Designing a nanobody against NapD

The target is the NapD protein from Planctomycetaceae: MNISSMVITLVNDVAENSFVEESLAQIPCVEVGHRHGSKIPIVLEAEDEFDSREWFQRIAQLPGVLKVEVAFVSFEDLNPVTSQEVEPQE

The starting nanobody, numbered sequentially along its chain, is: EVQLVESGGGLVQPGGSLRLSCAASGFTISYAIMAWFRQAPGKEREGVSGINIFLESTYYADSVKGRFTISSDNAKNTVYLQMNSLRPEDTAVYYCARVNRGRIKELREEDIDYWGKGTLVTVSS

The two are predicted to dock like this:
């Protein structure tokens, strides 16, 4: 299980970005935090690294999303790591 | 090494207030889920309040809602529990904890990877 803290940056166009929060809230493995201007913090709870990458890509492709940045990652199934630590090779 | 050091416990009269502090070292609380648990004499340890600092979201057990407030100061790497309108049933050892996984709505001991040593709060006449 992978826990990722991410920052979603919205496009400037209000019409394009107005449904992003609702779209994120529909995703059961995502917890949406307090929005700060064009930035939305979220936490993604994925089954593994592959599932995490798939969700990252799907979220990055949502209408109104400019970019997604990963701030922190925790890996439960391997030696636990914080963000910026070396991941174990399998 | 991860360490959690609680302070601010003591003896207080019913209706009084106390502020607990939890100084964290060995990690930054900015991306953490931090929680307060308590254990009253003869009872199981129970979740009191939690905070996801990155998301700015908080949780309170029903028994403390409206009376307790969890907060943080990232610059001091410290989590606080402001306890107001204290009651005799709030008497317990209060523990700071770091949640390894899960959501703050489900404060369970099995999800905790680090515990503080605890600070005693006694609410009595």
């Amino acid at each position: 299980m992978n826990i990722s803290s991410m920052v979603i940056t919205l496009v400037n166009d209000v019409a394009e970005n107005s449904f992003v929060e609702e779209s994120l809230a529909q995703i059961p493995c995502v917890e949406v935090g307090h929005r700060h201007g064009s930035k939305i913090p979220i936490v993604l709870e994925a089954e593994d690294e592959f599932d995490s990458r798939e969700w990252f890509q799907r979220i990055a492709q949502l209408p109104g999303v400019l970019k997604v940045e990963v701030a922190f990652v925790s890996f439960e199934d391997l030696n636990p790591v914080t963000s910026q630590e070396v991941e174990p090779q399998e | 090494e991860v360490q959690l050091v609680e302070s601010g416990g003591g003896l207080v009269q019913p209706g009084g207030s106390l502020r607990l502090s939890c100084a964290a070292s060995g990690f930054t609380i900015s991306y953490a889920i931090m929680a307060w648990f308590r254990q009253a004499p003869g009872k199981e340890r129970e979740g009191v309040s939690g905070i996801n600092i990155f998301l700015e979201s908080t949780y309170y057990a029903d028994s403390v809602k409206g009376r307790f407030t969890i907060s943080s100061d990232n610059a001091k790497n410290t989590v606080y529990l402001q306890m107001n309108s204290l009651r005799p049933e709030d008497t317990a050892v209060y523990y700071c904890a770091r949640v390894n996984r899960g959501r703050i709505k489900e404060l369970r001991e099995e999800d905790i990877d680090y515990w503080g040593k605890g600070t005693l709060v006694t609410v009595s006449s």

All structures and effects here are computed predictions, assessed at the binding interface rather than measured.

1. The first variant changes nanobody leucine 55 to valine, in CDR2. Its predicted affinity is severely compromised. Leu55 lies against target Glu31, Gly33, Pro41, Ile42 and Val43, and its backbone hydrogen-bonds to that of target His34. With valine, no reliable binding arrangement emerges. The shorter, beta-branched side chain probably cannot fill the same space. The starting design remains the baseline, the design on which the next variant is built.

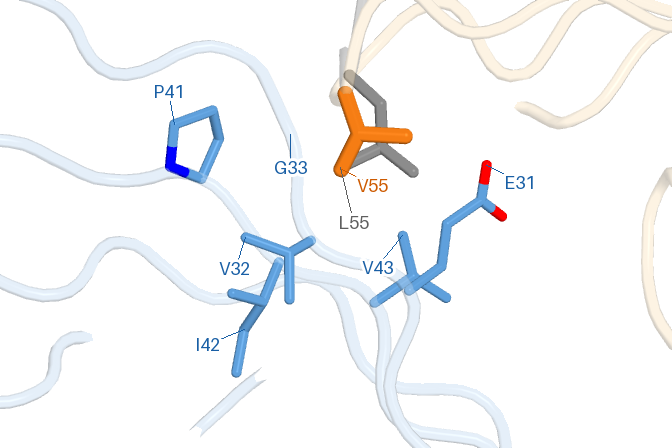
Leucine 55 to valine near target Glu31, Pro41 and Val43, with the old side chain gray, the new one orange and target residues blue. These views use one predicted model apiece and draw its polar contacts as dashes; a bond that most other predictions lack is treated as absent in the text.

2. With tyrosine 31 to leucine, glutamate 56 to glycine and serine 57 to threonine, the modelled complex seems far more loosely bound and has no dependable geometry. In the baseline, CDR1's Tyr31 rests on target Ala71 and Phe72, Glu56 hydrogen-bonds to target His36, and Ser57 only grazes target Glu31. Losing either the ring or the hydrogen bond could matter, but their effects cannot be separated.

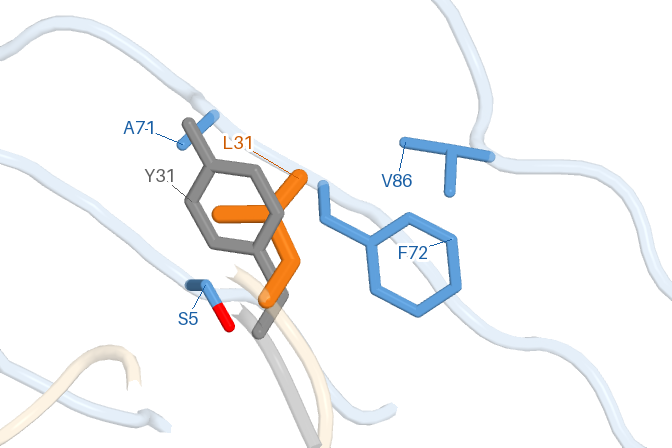
Tyrosine 31 to leucine, with target Ser5, Ala71 and Phe72.

3. The variant combining phenylalanine 54 to tyrosine, leucine 55 to histidine and serine 57 to tyrosine is expected to bind much less tightly than the baseline. Phe54 normally sits against target Ser5, Met6, Val7, Pro41 and Ala71, beside the patch that Leu55 covers. The variant cannot be placed with confidence, perhaps because this largely nonpolar surface accommodates added polar groups poorly.

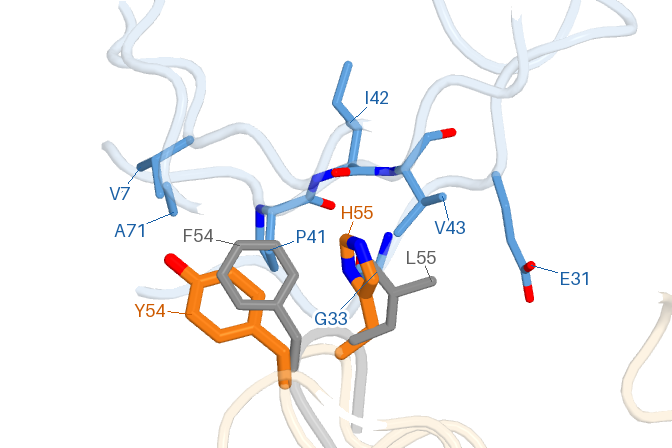
Leucine 55 to histidine and phenylalanine 54 to tyrosine, overlaid on the baseline pose near target Val7, Pro41 and Val43.

4. The way I read the prediction, combining tyrosine 31 to serine, leucine 55 to lysine and arginine 103 to isoleucine is a large loss for binding. The mutations remove the ring on target Ala71 and Phe72, bring a charge to the leucine's patch, and delete the CDR3 side chain that hydrogen-bonds to the backbone of target Pro28. Any of these could explain why no convincing complex forms.

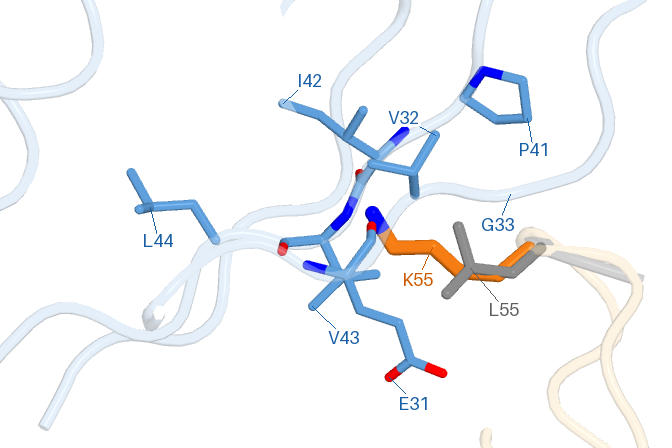
Leucine 55 to lysine, overlaid on the baseline pose near target Glu31, Ile42 and Val43.

5. Grafting tyrosine 114 to arginine onto the baseline improves its predicted grip. Neither side chain at this CDR3 position keeps a steady contact with the target. Elsewhere in the loop, however, the backbone of Gly102 gains a hydrogen bond to target Glu45, so the benefit may come indirectly from how CDR3 settles. Arg114 is carried forward.

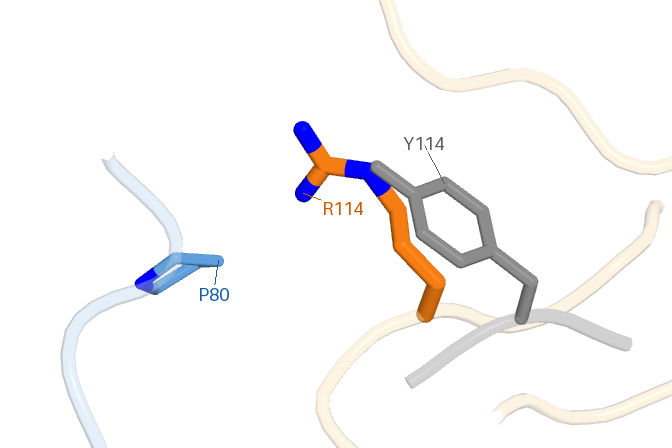
Tyrosine 114 to arginine, with target Pro80.

6. For asparagine 100 to tyrosine, predicted affinity is compromised. Asn100 in CDR3 only brushes target Met1, Ile3 and Glu76, whereas the tyrosine settles against Met1 and Glu76. Nanobody Arg103 also gains a hydrogen bond to the backbone of target Val30. But nanobody Arg101 loses its salt bridge to target Glu45, which seems to outweigh those gains in this setting. The baseline stands.

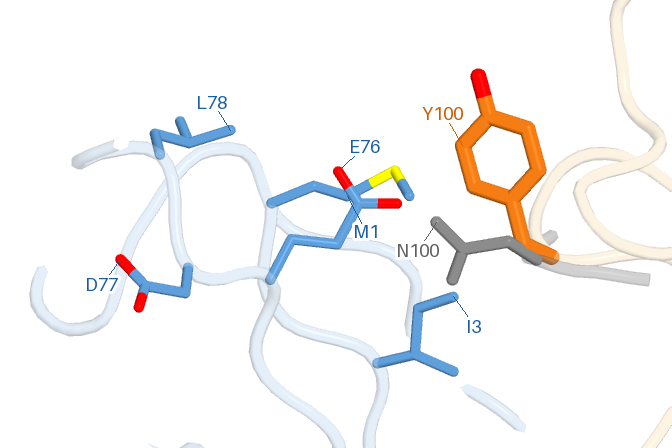
Asparagine 100 to tyrosine, with target Met1, Ile3 and Glu76.

7. With leucine 55 to arginine, the computed complex seems much more loosely bound. Target Glu31 might look like a partner for arginine, but the leucine also covers target Pro41, Ile42 and Val43, and the variant finds no well-defined position. A long, charged side chain apparently cannot replace that compact hydrophobic fit.

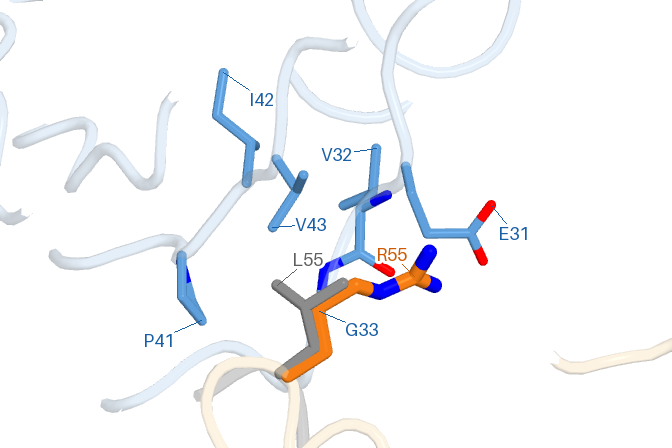
Leucine 55 to arginine, overlaid on the baseline pose near target Glu31, Pro41 and Val43.

8. The arginine 101 to serine variant is predicted to bind less tightly than the baseline. Arg101 leans on target Met1 and forms a salt bridge with target Glu45, while serine makes only glancing contact with target Ile3 and Glu45. The likely cost is that these interactions disappear with nothing to replace them, so the baseline keeps Arg101.

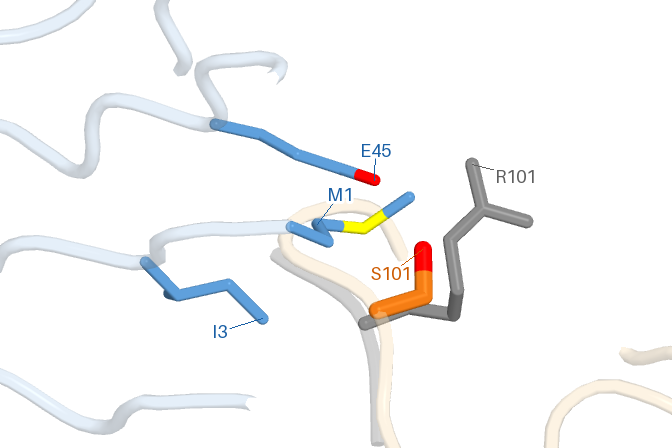
Arginine 101 to serine, with target Met1, Ile3 and Glu45.

9. As I see it, tyrosine 31 to leucine with isoleucine 33 to valine and arginine 114 to tyrosine is a heavy predicted loss. No trustworthy binding mode remains. Of the replaced residues, only Tyr31 steadily touches the target, at Ala71 and Phe72. Yet the variant also undoes the helpful mutation at 114, so the missing ring cannot take all the blame.

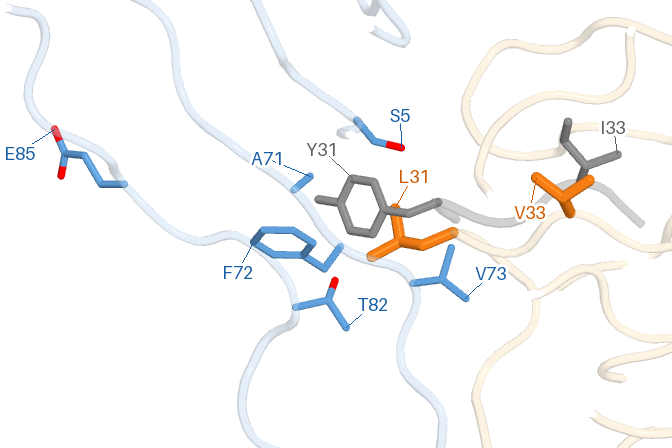
Tyrosine 31 to leucine and isoleucine 33 to valine, with target Ala71, Phe72 and Val73.

10. Grafting arginine 101 to leucine, glycine 102 to arginine and arginine 114 to methionine onto the baseline loosens its modelled grip. The salt bridge to target Glu45 passes from position 101 to Arg102. However, the backbone hydrogen bond from 102 is gone, and Leu101 leaves target Met1 and merely skims target Glu76. Met114 has no lasting target contact. Relocating the charge does not appear to cover these losses.

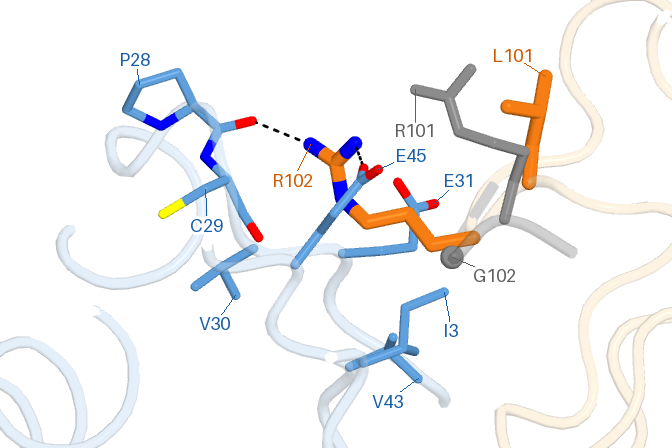
Glycine 102 to arginine and arginine 101 to leucine, with target Ile3, Val43 and Glu45.

11. For isoleucine 53 to threonine, asparagine 100 to tyrosine and glycine 102 to histidine, predicted affinity is improved. His102 keeps the backbone hydrogen bond to target Glu45 and adds side-chain bonds to Glu45 and the backbone of target Pro28. It also nestles against target Cys29, Val30, Glu31, Val43 and Glu45. Tyr100 now lies on target Met1, Ile3 and Glu76 and hydrogen-bonds to the target backbone at Met1, Ser74 and Glu76. Nanobody Glu56 gains contact with target His34, while position 53 has no steady contact before or after. Since Tyr100 alone was unfavorable, its value seems to depend on its neighbors. All three mutations enter the baseline.

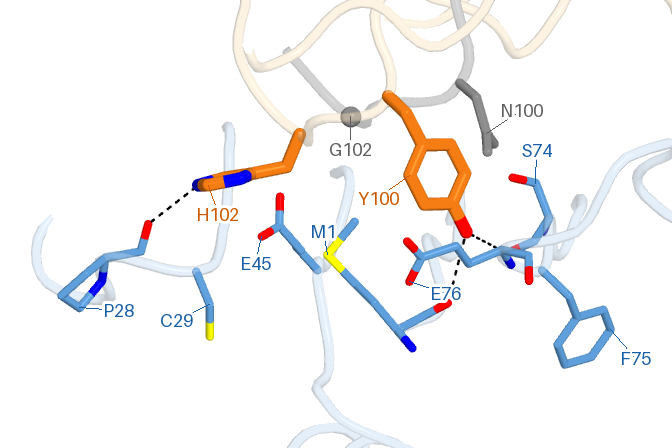
Glycine 102 to histidine and asparagine 100 to tyrosine, with target Met1, Pro28, Glu45, Ser74 and Glu76.

12. With phenylalanine 54 to arginine, arginine 98 to glycine and arginine 101 to glycine, the predicted complex seems far looser, and its arrangement is uncertain. A charge replaces the ring lying on target Met6, Val7 and their neighbors. The glycines remove side chains that touch target Pro80 and pair with target Glu45, respectively, and may also make CDR3 too flexible.

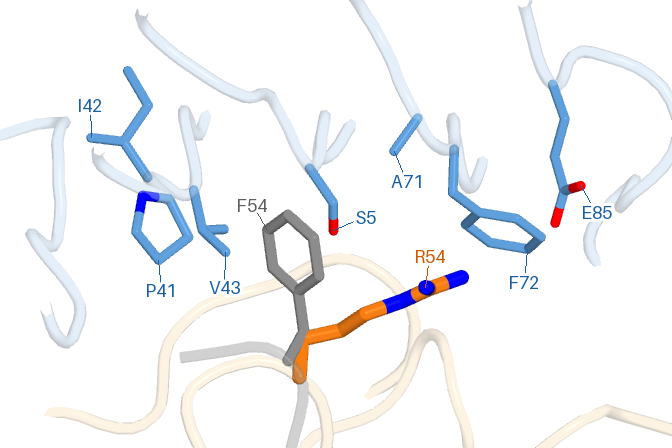
Phenylalanine 54 to arginine, overlaid on the baseline pose near target Ser5, Pro41 and Ala71.

13. The variant with tyrosine 31 to phenylalanine, tyrosine 100 to valine and arginine 101 to leucine is expected to bind far less tightly than the baseline. Phe31 still meets target Ala71 and Phe72, though no longer Ser5, but Val100 and Leu101 both disengage. The nanobody shifts: its Glu56 lets go of target His34 and His36, and its His102 picks up target Ile3 while losing the bond to Pro28. Weakened CDR3 anchoring is a plausible cause.

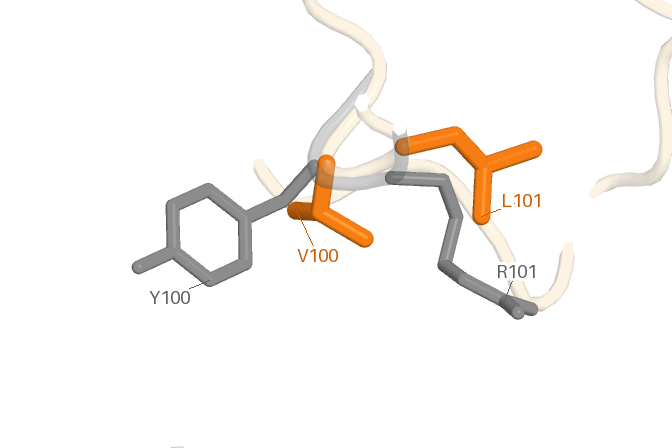
Tyrosine 100 to valine and arginine 101 to leucine, with the baseline nanobody overlaid on the variant's pose and no target residue near enough to draw.

14. To my eye, isoleucine 33 to alanine with arginine 101 to alanine and arginine 103 to serine is a predicted gain. Ala101 gives up the salt bridge to target Glu45. Ser103 trades the arginine's bond to target Pro28 and its packing against target Glu31 for a hydrogen bond to Glu31. Nanobody Lys105 now rests on that glutamate too, forming a salt bridge. Position 33 makes no steady contact either way. Arg101 may be dispensable here because His102 holds Glu45 and a new charge pair compensates. All three mutations are carried forward.

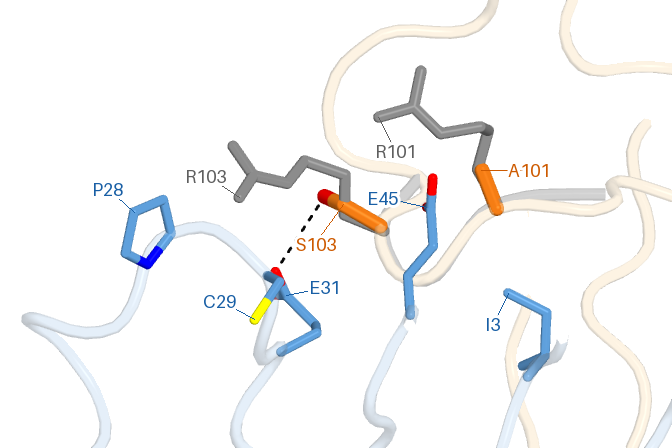
Arginine 103 to serine and arginine 101 to alanine, with target Pro28, Glu31 and Glu45.

15. Grafting tyrosine 31 to arginine, leucine 55 to glutamate and serine 103 to aspartate onto the baseline greatly loosens its predicted grip, leaving no credible docking. Two packing residues become charged. Both Leu55 and Ser103 contact target Glu31 in the baseline, so acids at these positions could also be repelled by it.

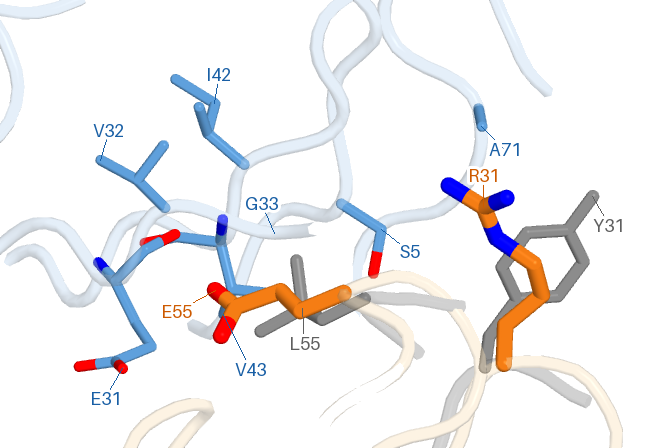
Leucine 55 to glutamate and tyrosine 31 to arginine, overlaid on the baseline pose near target Glu31, Val43 and Ala71.

16. For tyrosine 31 to glutamine, leucine 55 to glutamate and alanine 101 to glycine, computed affinity is badly compromised, and the nanobody's placement is unresolved. Ala101 has little contact to lose, only a light touch on target Ile3 and Glu45. The likelier causes are polar replacements for Tyr31, on target Ala71 and Phe72, and for Leu55, on target Pro41 through Val43.

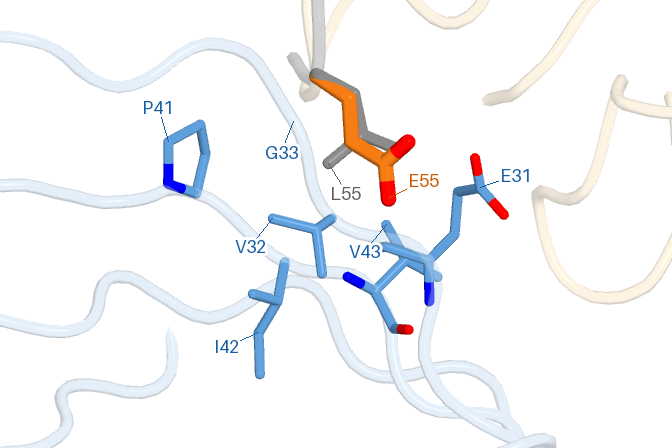
Leucine 55 to glutamate, overlaid on the baseline pose near target Glu31, Pro41 and Ile42.

17. With tyrosine 31 to histidine, leucine 55 to isoleucine and alanine 101 to asparagine, the modelled complex seems much more loosely bound and lacks a clear binding mode. Isoleucine retains leucine's size and hydrophobicity but, like valine, branches next to the backbone. This suggests that shape matters against target Pro41 through Val43, although the other two mutations may contribute.

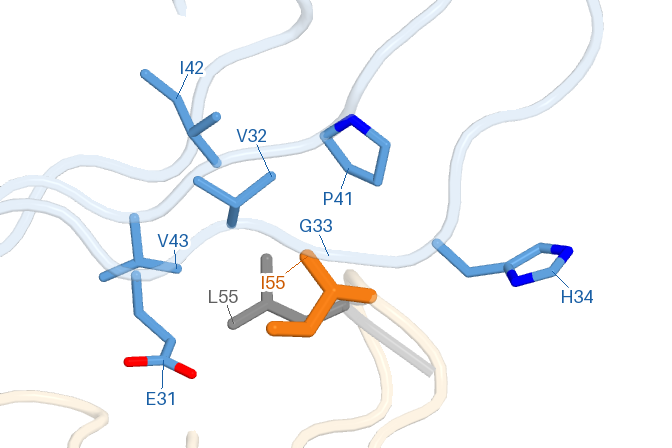
Leucine 55 to isoleucine, overlaid on the baseline pose near target His34, Pro41 and Val43.

18. The variant with threonine 53 to isoleucine, tyrosine 100 to arginine and histidine 102 to glycine is predicted to bind far less tightly than the baseline. Arg100 forms a salt bridge with target Glu45 but abandons the tyrosine's contacts with target Met1, Ile3 and Ser74 through Glu76. Gly102 retains none of the histidine's interactions, and position 53 still has no steady partner. The new charge pair seems a poor exchange for two well-seated rings.

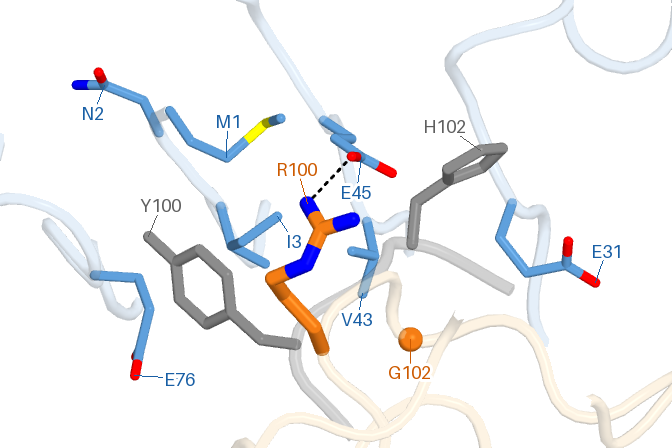
Tyrosine 100 to arginine and histidine 102 to glycine, with target Met1, Ile3, Glu45 and Glu76.

The best design overall is variant 14, which carries Ala33, Thr53, Tyr100, Ala101, His102, Ser103 and Arg114. Its interface is confidently modelled, and its predicted binding is far better than that of the starting nanobody.

Its sequence is: EVQLVESGGGLVQPGGSLRLSCAASGFTISYAAMAWFRQAPGKEREGVSGINTFLESTYYADSVKGRFTISSDNAKNTVYLQMNSLRPEDTAVYYCARVYAHSIKELREEDIDRWGKGTLVTVSS

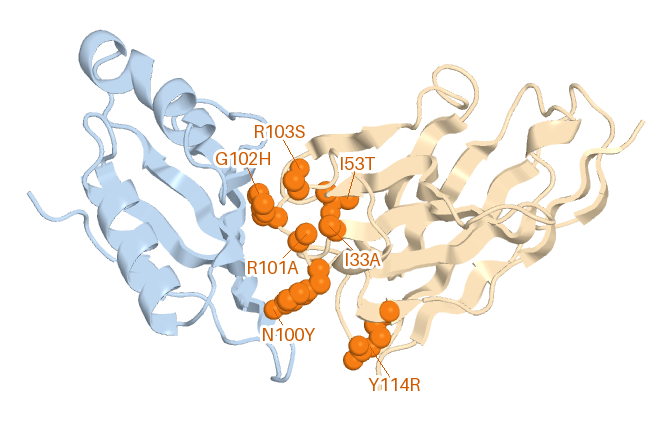
The whole final complex, with NapD pale blue, the nanobody pale orange and side chains that differ from the start as orange spheres.

The predictions favor a binder that covers NapD's nonpolar strand surface with well-fitted side chains: Tyr31 on target Ala71 and Phe72, Phe54 on target Ser5 through Val7, and Leu55 on target Pro41 through Val43. Nanobody Glu56 borders this patch with a hydrogen bond to target His36. The evidence is firmest for Leu55, since positions 31, 54 and 56 were changed only in combinations.

In CDR3, the predictions favor rings that both pack and hydrogen-bond, with Tyr100 between the target's N-terminus and its residues 74 to 76, and His102 between target Pro28 and Glu45. Small residues at 101 and 103 suit this arrangement, in which Ser103 and Lys105 engage target Glu31. Arg114 appears to help indirectly.

They disfavor charged or beta-branched residues at 55, combinations that strip away the interface rings, and giving up a bond to target Glu45 without enough compensation. CDR3 mutations are best judged together, because a residue that is unfavorable alone can belong to a favorable combination.